The target is a DUF4286 family protein from an unclassified Dysgonomonas, possibly a single domain of it.

Target sequence: MFIYNTTFHIDDDILDDGLVFLKKVYIPQALVSGELYEARLSFIHHQHEESGSSFSLQFRTQSVEDLNNWAQTDGFILQQKMVELFGNKMTGFNTLLEEIDFYK

Starting minibinder sequence: NLLYMKNFEGKFKGGYLLVQPFLNTDNPKGLKVIKSLMEDKRDQVVASIEDPEDAEKAREVFDEAIEAVQELIEELEAQQ

In silico complex, binder last:
């Protein structure tokens, strides 16, 4: 079991449009193939952030292979749409982590 | 509209980690925010890993990605 997380930073002037895109376009399309599931969108409180807002979009996936298949198909299309719509005002990074027992 | 999609990955005993910056900005301010968020995520992930050897490998993967973002910031600032 893997956790695929995308951390986004969204500039203030496109924040509302960016959130609509994530909720109405990105997440529904990302879930279509079933390779990603259990979407969770969260606000990140980042004290050193002076402008813009940051969000975590998290999915589960069964394998690196499933993620790679998604990334080459729906993921590629969605990334292209994001760049076309928002350019340099919406950016971030992805992480994929294999979910094992969590200890603290 | 440069899309920077370089992969930084590590395989270790307890799992797998991929870090993939996608940098749609030529503005150093935005990249500095992303770098800070990557540093916070690094600390969160490393703290969640019990095996110290795996934790150090995960830190190294993140630090390579973070350094790549820092080098891009420096390159852009030198062009100003």
């Amino acid at each position: 079991m893997f956790i695929y997380n995308t951390t986004f930073h969204i500039d203030d002037d496109i924040l509302d449009d960016g959130l609509v895109f994530l909720k109405k376009v990105y997440i529904p399309q990302a879930l279509v193939s079933g390779e990603l599931y259990e979407a969770r969108l969260s606000f990140i409180h980042h004290q050193h952030e002076e402008s813009g807002s940051s969000f975590s979009l998290q999915f589960r996936t069964q394998s690196v292979e499933d993620l790679n298949n998604w990334a080459q198909t729906d993921g590629f299309i969605l990334q292209q749409k994001m760049v076309e719509l928002f350019g340099n005002k919406m950016t971030g990074f992805n992480t994929l982590l294999e979910e094992i027992d969590f200890y603290k | 509209n440069l899309l920077y999609m370089k992969n930084f990955e590590g395989k270790f005993k307890g799992g797998y980690l991929l870090v993939q910056p996608f940098l749609n900005t030529d503005n150093p301010k935005g990249l500095k925010v992303i770098k800070s968020l990557m540093e916070d995520k690094r600390d969160q992930v490393v703290a969640s890993i019990e095996d110290p050897e795996d934790a150090e490998k995960a830190r190294e993967v993140f630090d390579e990605a973070i350094e790549a973002v820092q080098e891009l910031i420096e390159e852009l600032e030198a062009q100003q």

All structures here were computed, and every effect on binding is a model's judgement of the predicted interface, not a measurement.

## Mutant 1: L18I, F22E

L18I with F22E left predicted binding about level, and the starting design remained the reference. I18 kept leucine's backbone pairing and contact with target L96. E22 gave up the ring's contacts with target T6, F8, M82 and F93, but retained its backbone hydrogen bonds and added a bond to target N94. The large aromatic therefore seemed dispensable.

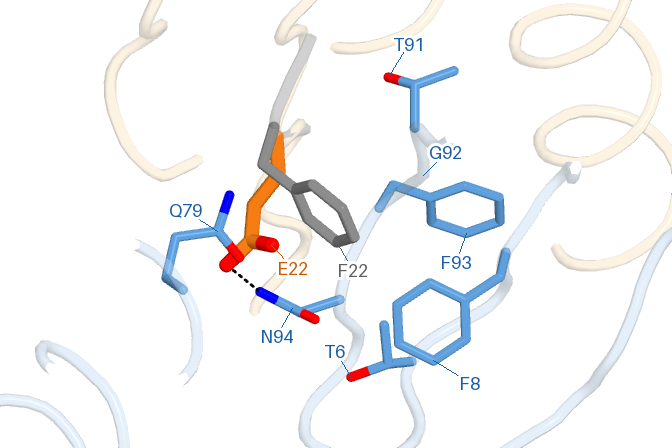
F22E near target T6, F8 and T91 to N94, with the old side chain gray, the new one orange and target residues blue. Each close-up shows one of several predicted models, with close polar atoms joined by dashes; the text counts only contacts that most of the models share.

## Mutant 2: L18Q, I34W, E50L

Together, L18Q, I34W and E50L were expected to hurt. Q18 kept its hold on target L96, W34 spread onto target F8, H9 and F93, and L50 reached target F102. However, binder F22 and N24 lost hydrogen bonds to target T91 and M90, respectively. The bulky tryptophan may have disturbed that neighbouring stretch.

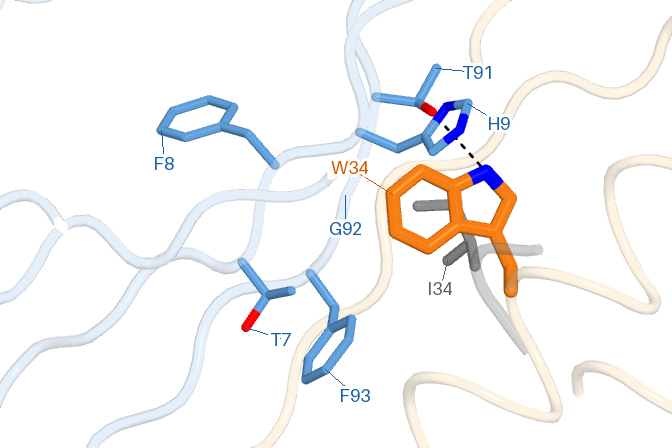
I34W with target F8, H9 and T91 to F93.

## Mutant 3: L37Q, K41R

The modelled interface deteriorated with L37Q and K41R. L37, on the binder's first helix, had rested against target T7, H46 and S54, whereas Q37 offered only a hydrogen bond to S54. R41 lay against target F93 as lysine had, making the lost hydrophobic packing the likelier cause.

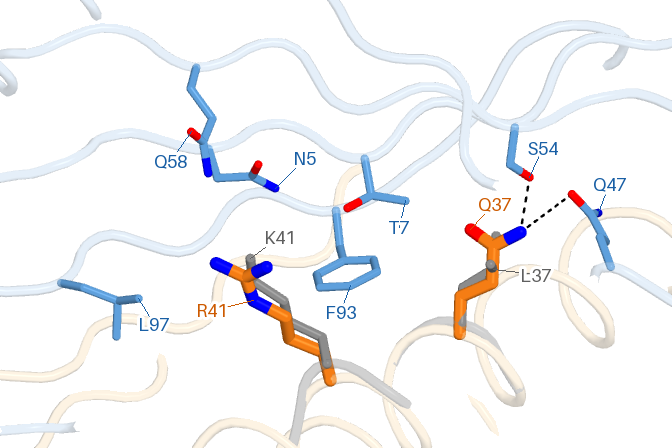
L37Q and K41R with target T7, S54 and F93.

## Mutant 4: G15V, L17P

G15V and L17P were predicted to diminish binding sharply, and the model could not place the binder reliably. Both sit in the binder's second strand, where G15 had grazed target E98 and I100, and L17 had met target L97. Proline lacks a backbone NH and fits strands poorly, so it may have disrupted the pairing.

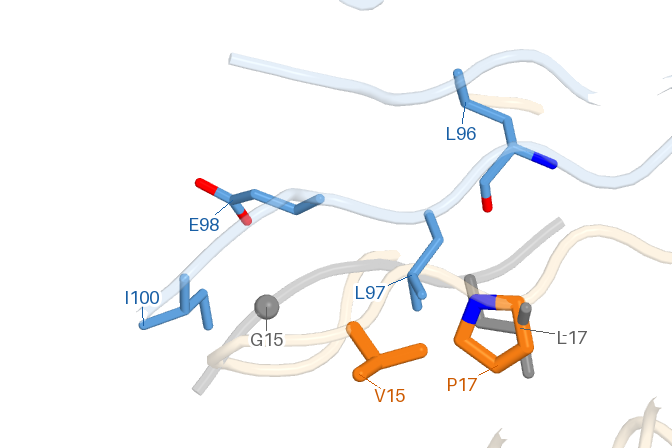
G15V and L17P laid onto the earlier pose, beside target L96 to E98 and I100.

## Mutant 5: F22N, N24S

With F22N and N24S, the modelled interface improved, and this mutant became the reference. N22 shed the ring's packing but stayed paired with the backbone of target G92. In the following loop, S24 lost the hydrogen bonds to target M90 and T91, while binder T25 gained contact with T91. These mostly reduced contacts did not explain the improvement.

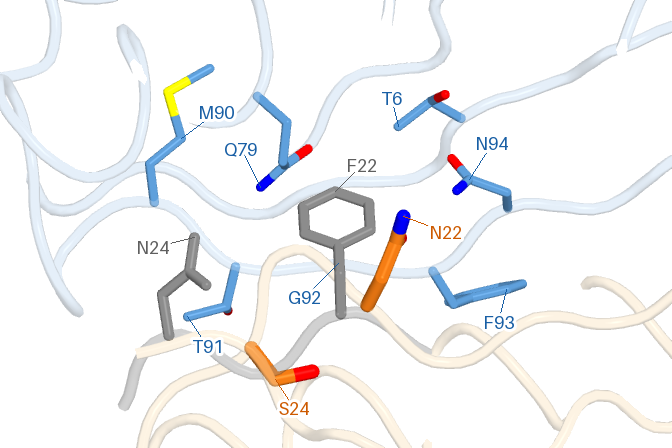
F22N and N24S with target Q79 and M90 to N94.

## Mutant 6: F12V, T25V, F62L

The combination of F12V, T25V and F62L was expected to hurt badly. V25 lost threonine's contacts with target N88 and T91, and L62, on the second helix, no longer reached target T95. Position 12 had no lasting target contact either way. Binder Y16 also lost touch with target F2, so shrinking the phenylalanines perhaps weakened the support behind the binding strand.

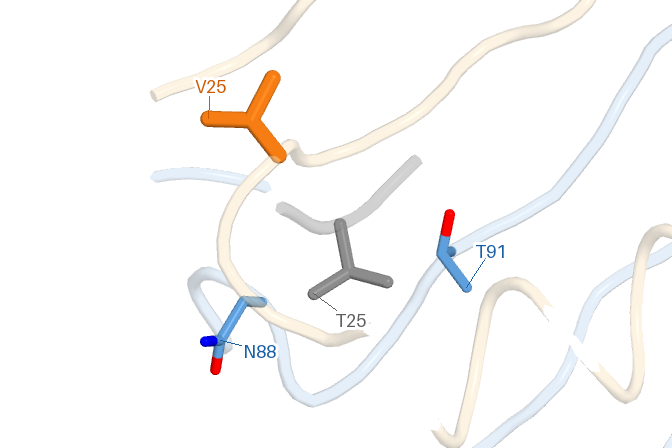
T25V with target N88 and T91.

## Mutant 7: M5R, L18E, S24N

M5R, L18E and S24N were predicted to boost binding, and all were carried forward as the reference. Restoring N24 recovered the hydrogen bonds to target M90 and T91, the most visible gain. E18 preserved the pairing and contact with target L96, and position 5 stayed clear of the target. The individual contributions could not be separated.

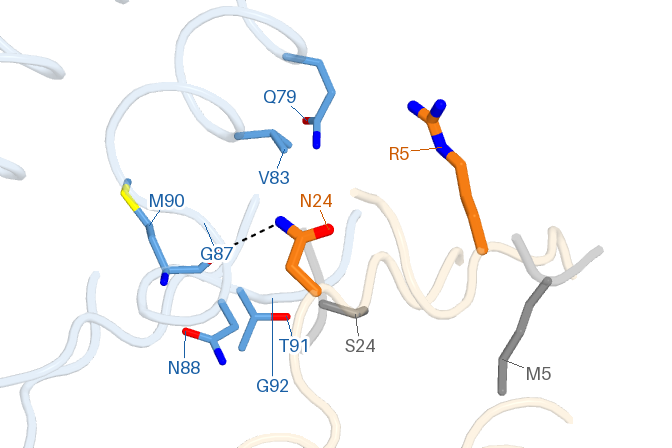
S24N and M5R, with target G87, N88, M90 and T91.

## Mutant 8: L37I, D40Y

The modelled interface deteriorated greatly under L37I and D40Y. I37 kept target T7 and reached F93, but let go of H46 and S54. Y40 lost aspartate's hydrogen bond to target H46 and found no replacement. Both edits withdrew contacts from that loop histidine, probably loosening the first helix's grip.

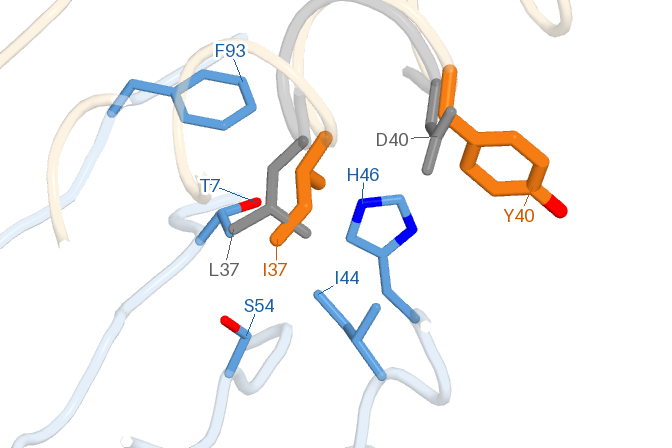
L37I and D40Y with target T7, H46, S54 and F93.

## Mutant 9: Y16F, K29G

Y16F with K29G was expected to hurt severely. The binder shifted, and F16 kept target F2 and V64 but lost L96 and the hydrogen bonds to E98. G29 largely gave up lysine's contact with target E50. Either the missing hydroxyl or a flexible glycine in the helix could have prompted the shift.

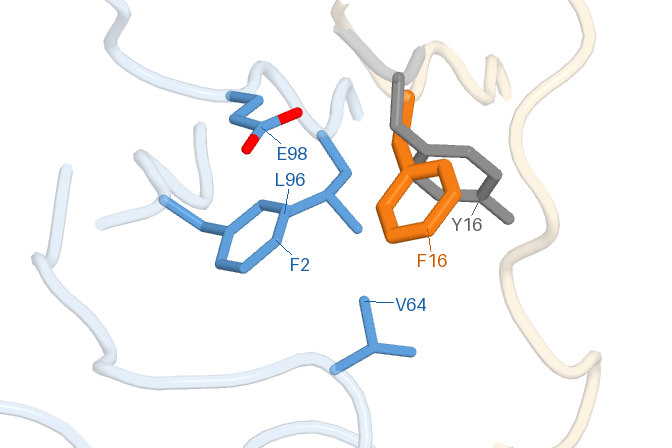
Y16F with target F2, V64, L96 and E98.

## Mutant 10: L17Y, L23D, I34L

Predicted binding fell steeply with L17Y, L23D and I34L, and no dependable complex emerged. The two strand leucines had only skimmed the target, while I34 had sat against target T91 and G92. Such sparse contacts explained little, though aspartate is a poor strand former and may have unsettled the fold.

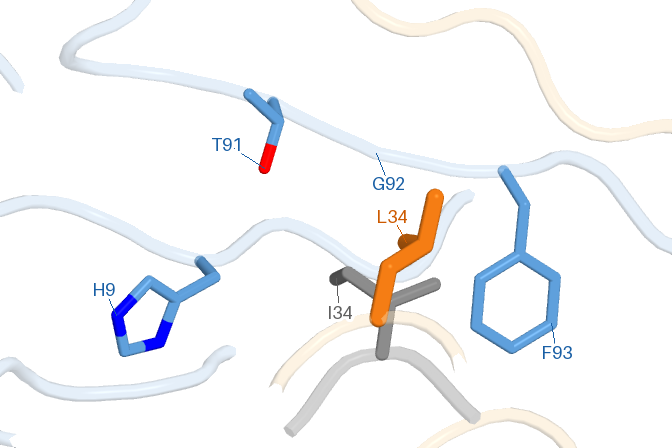
I34L with target H9 and T91 to F93.

## Mutant 11: E9S, G30A

E9S and G30A were expected to help, and the mutant took over as the reference. Neither position touched the target consistently, before or after, and nearby binder V33 merely moved from target E50 to E49. Alanine favors helices more than glycine does, so A30 may have steadied the first helix, but the contacts gave no clear explanation.

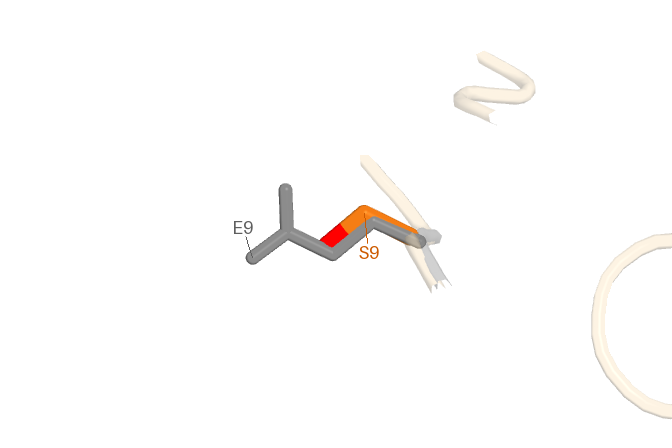
E9S, with no target residue close enough to be drawn.

## Mutant 12: I34H, E50L

I34H and E50L made the modelled interface deteriorate markedly. H34 added a hydrogen bond to target T91 and contact with G92, but binder N22 lost its bonds to target Q79 and T91. L50 dropped the contact with target Y103. As with tryptophan, a ring at 34 may have crowded the strand's end, although both mutants also carried E50L.

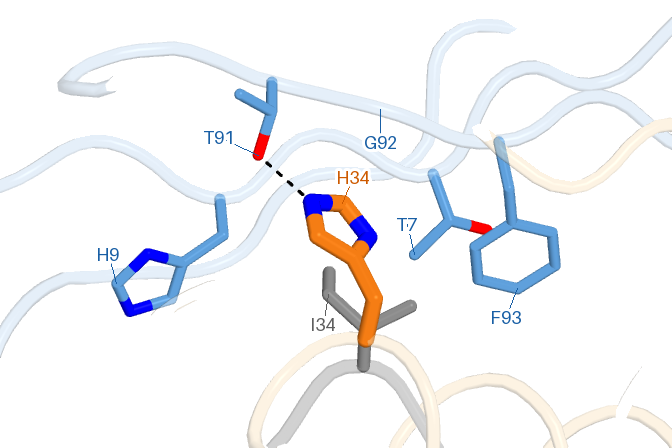
I34H with target H9, T91 and G92.

## Mutant 13: N24H, L37Q

A large drop in binding was predicted for N24H with L37Q. N24 had been hydrogen-bonded to the backbone of target G87 and M90, and H24 traded these bonds for contacts with target Q79 and V83. Q37 bonded to target S54 again but lost H46. Asparagine's compact amide probably suited the target's loop better, though L37Q could also have contributed.

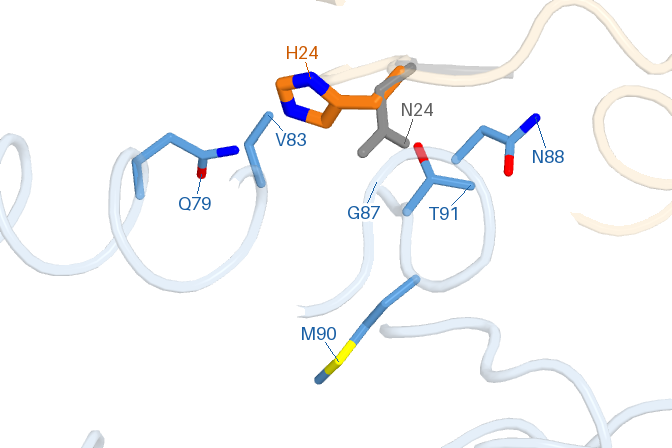
N24H with target Q79, V83, G87, M90 and T91.

## Mutant 14: Y16E, L23N, I34M

Y16E, L23N and I34M were expected to hurt considerably. E16 stayed paired with target E98 but abandoned F2, V64 and L96, a hydrophobic patch ill suited to a charge. N23 remained marginal to the interface, and M34 moved from target T91 to G92 and F93. Binder N22 and N24 also lost backbone bonds to T91, suggesting that both ends of the strand had loosened.

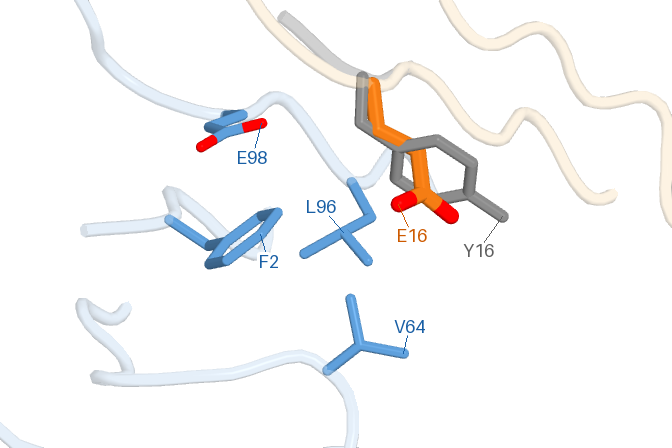
Y16E with target F2, V64, L96 and E98.

## Mutant 15: P21Y, V45K, E50L

For P21Y, V45K and E50L, the modelled interface deteriorated substantially. Y21 gained contact with target F93, K45 still met target L97, and L50 drew away from target Y103. Binder N22 lost its hydrogen bonds to target Q79, T91 and G92, so replacing the adjacent proline may have reshaped the strand.

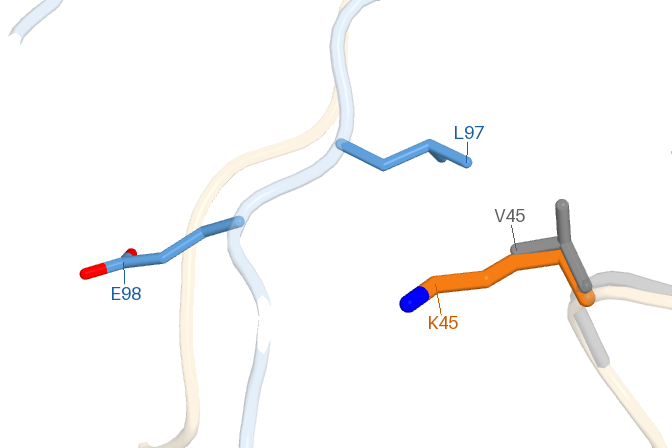
V45K with target L97 and E98.

## Mutant 16: N1S, L17P

N1S with L17P was predicted to diminish binding drastically, leaving no trustworthy placement. N1 had only brushed target V83, and L17 had lightly touched target L96 and L97. As in mutant 4, proline in the pairing strand was the likely cause.

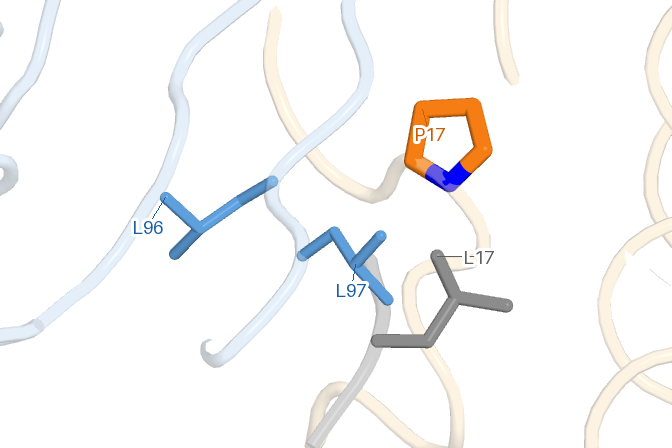
L17P laid onto the earlier pose, beside target L96 and L97.

## Mutant 17: E18L, N22F

Reverting to starting residues with E18L and N22F was expected to hurt greatly. L18 met target L96 just as glutamate had. F22 regained broad packing, including target T6, F8 and F93, but forfeited asparagine's hydrogen bond to target Q79. A polar residue apparently suited this site better, although the edits were not tested separately.

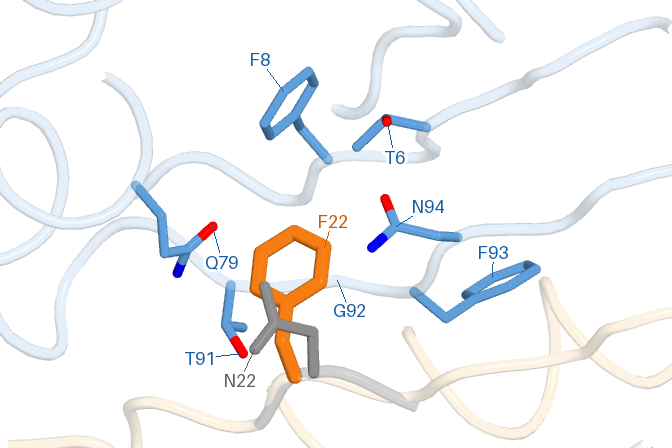
N22F with target T6, F8, Q79 and T91 to N94.

## Final design and target preferences

Mutant 11 was the best overall, with a confident modelled interface and far better predicted binding than the start. It carried M5R, E9S, L18E, F22N and G30A.

Final sequence: NLLYRKNFSGKFKGGYLEVQPNLNTDNPKALKVIKSLMEDKRDQVVASIEDPEDAEKAREVFDEAIEAVQELIEELEAQQ

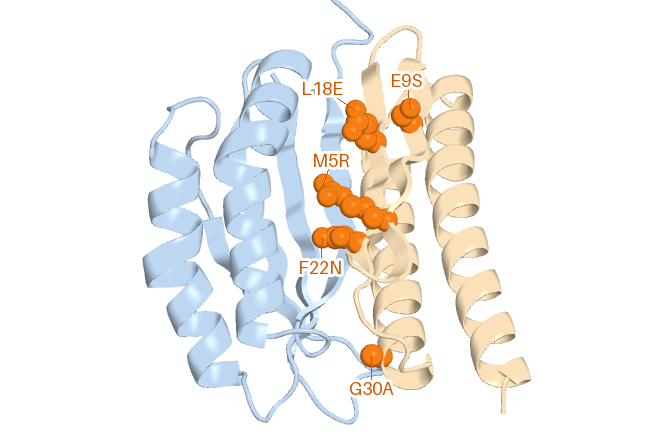
The final complex, with the target pale blue, the binder pale orange and side chains that differ from the start as orange spheres.

The predictions favor a binder strand whose positions 16, 18, 20 and 22 pair with target E98, L96, N94 and G92. At one end, they favor tyrosine at 16 against target F2, V64 and L96. At the other, they favor asparagines at 22 and 24, bonding to target Q79 and the stretch from G87 to T91. Position 18 kept its pairing with every side chain tried, and glutamate was retained.

On the binder's first helix, the predictions favor isoleucine at 34 beside target T91, and leucine at 37 against target T7, H46, S54 and F93. Binder T25, K29, E50 and F62 supplied further contacts, with target T91, E50, Y103 and T95, respectively.

The predictions argue against proline at 17, charge at 16, rings at 34, glutamine at 37 and leucine at 50, though all were tested alongside other edits. Extra side-chain contact was generally not favored where hydrogen bonds around binder positions 22 and 24 were lost with it.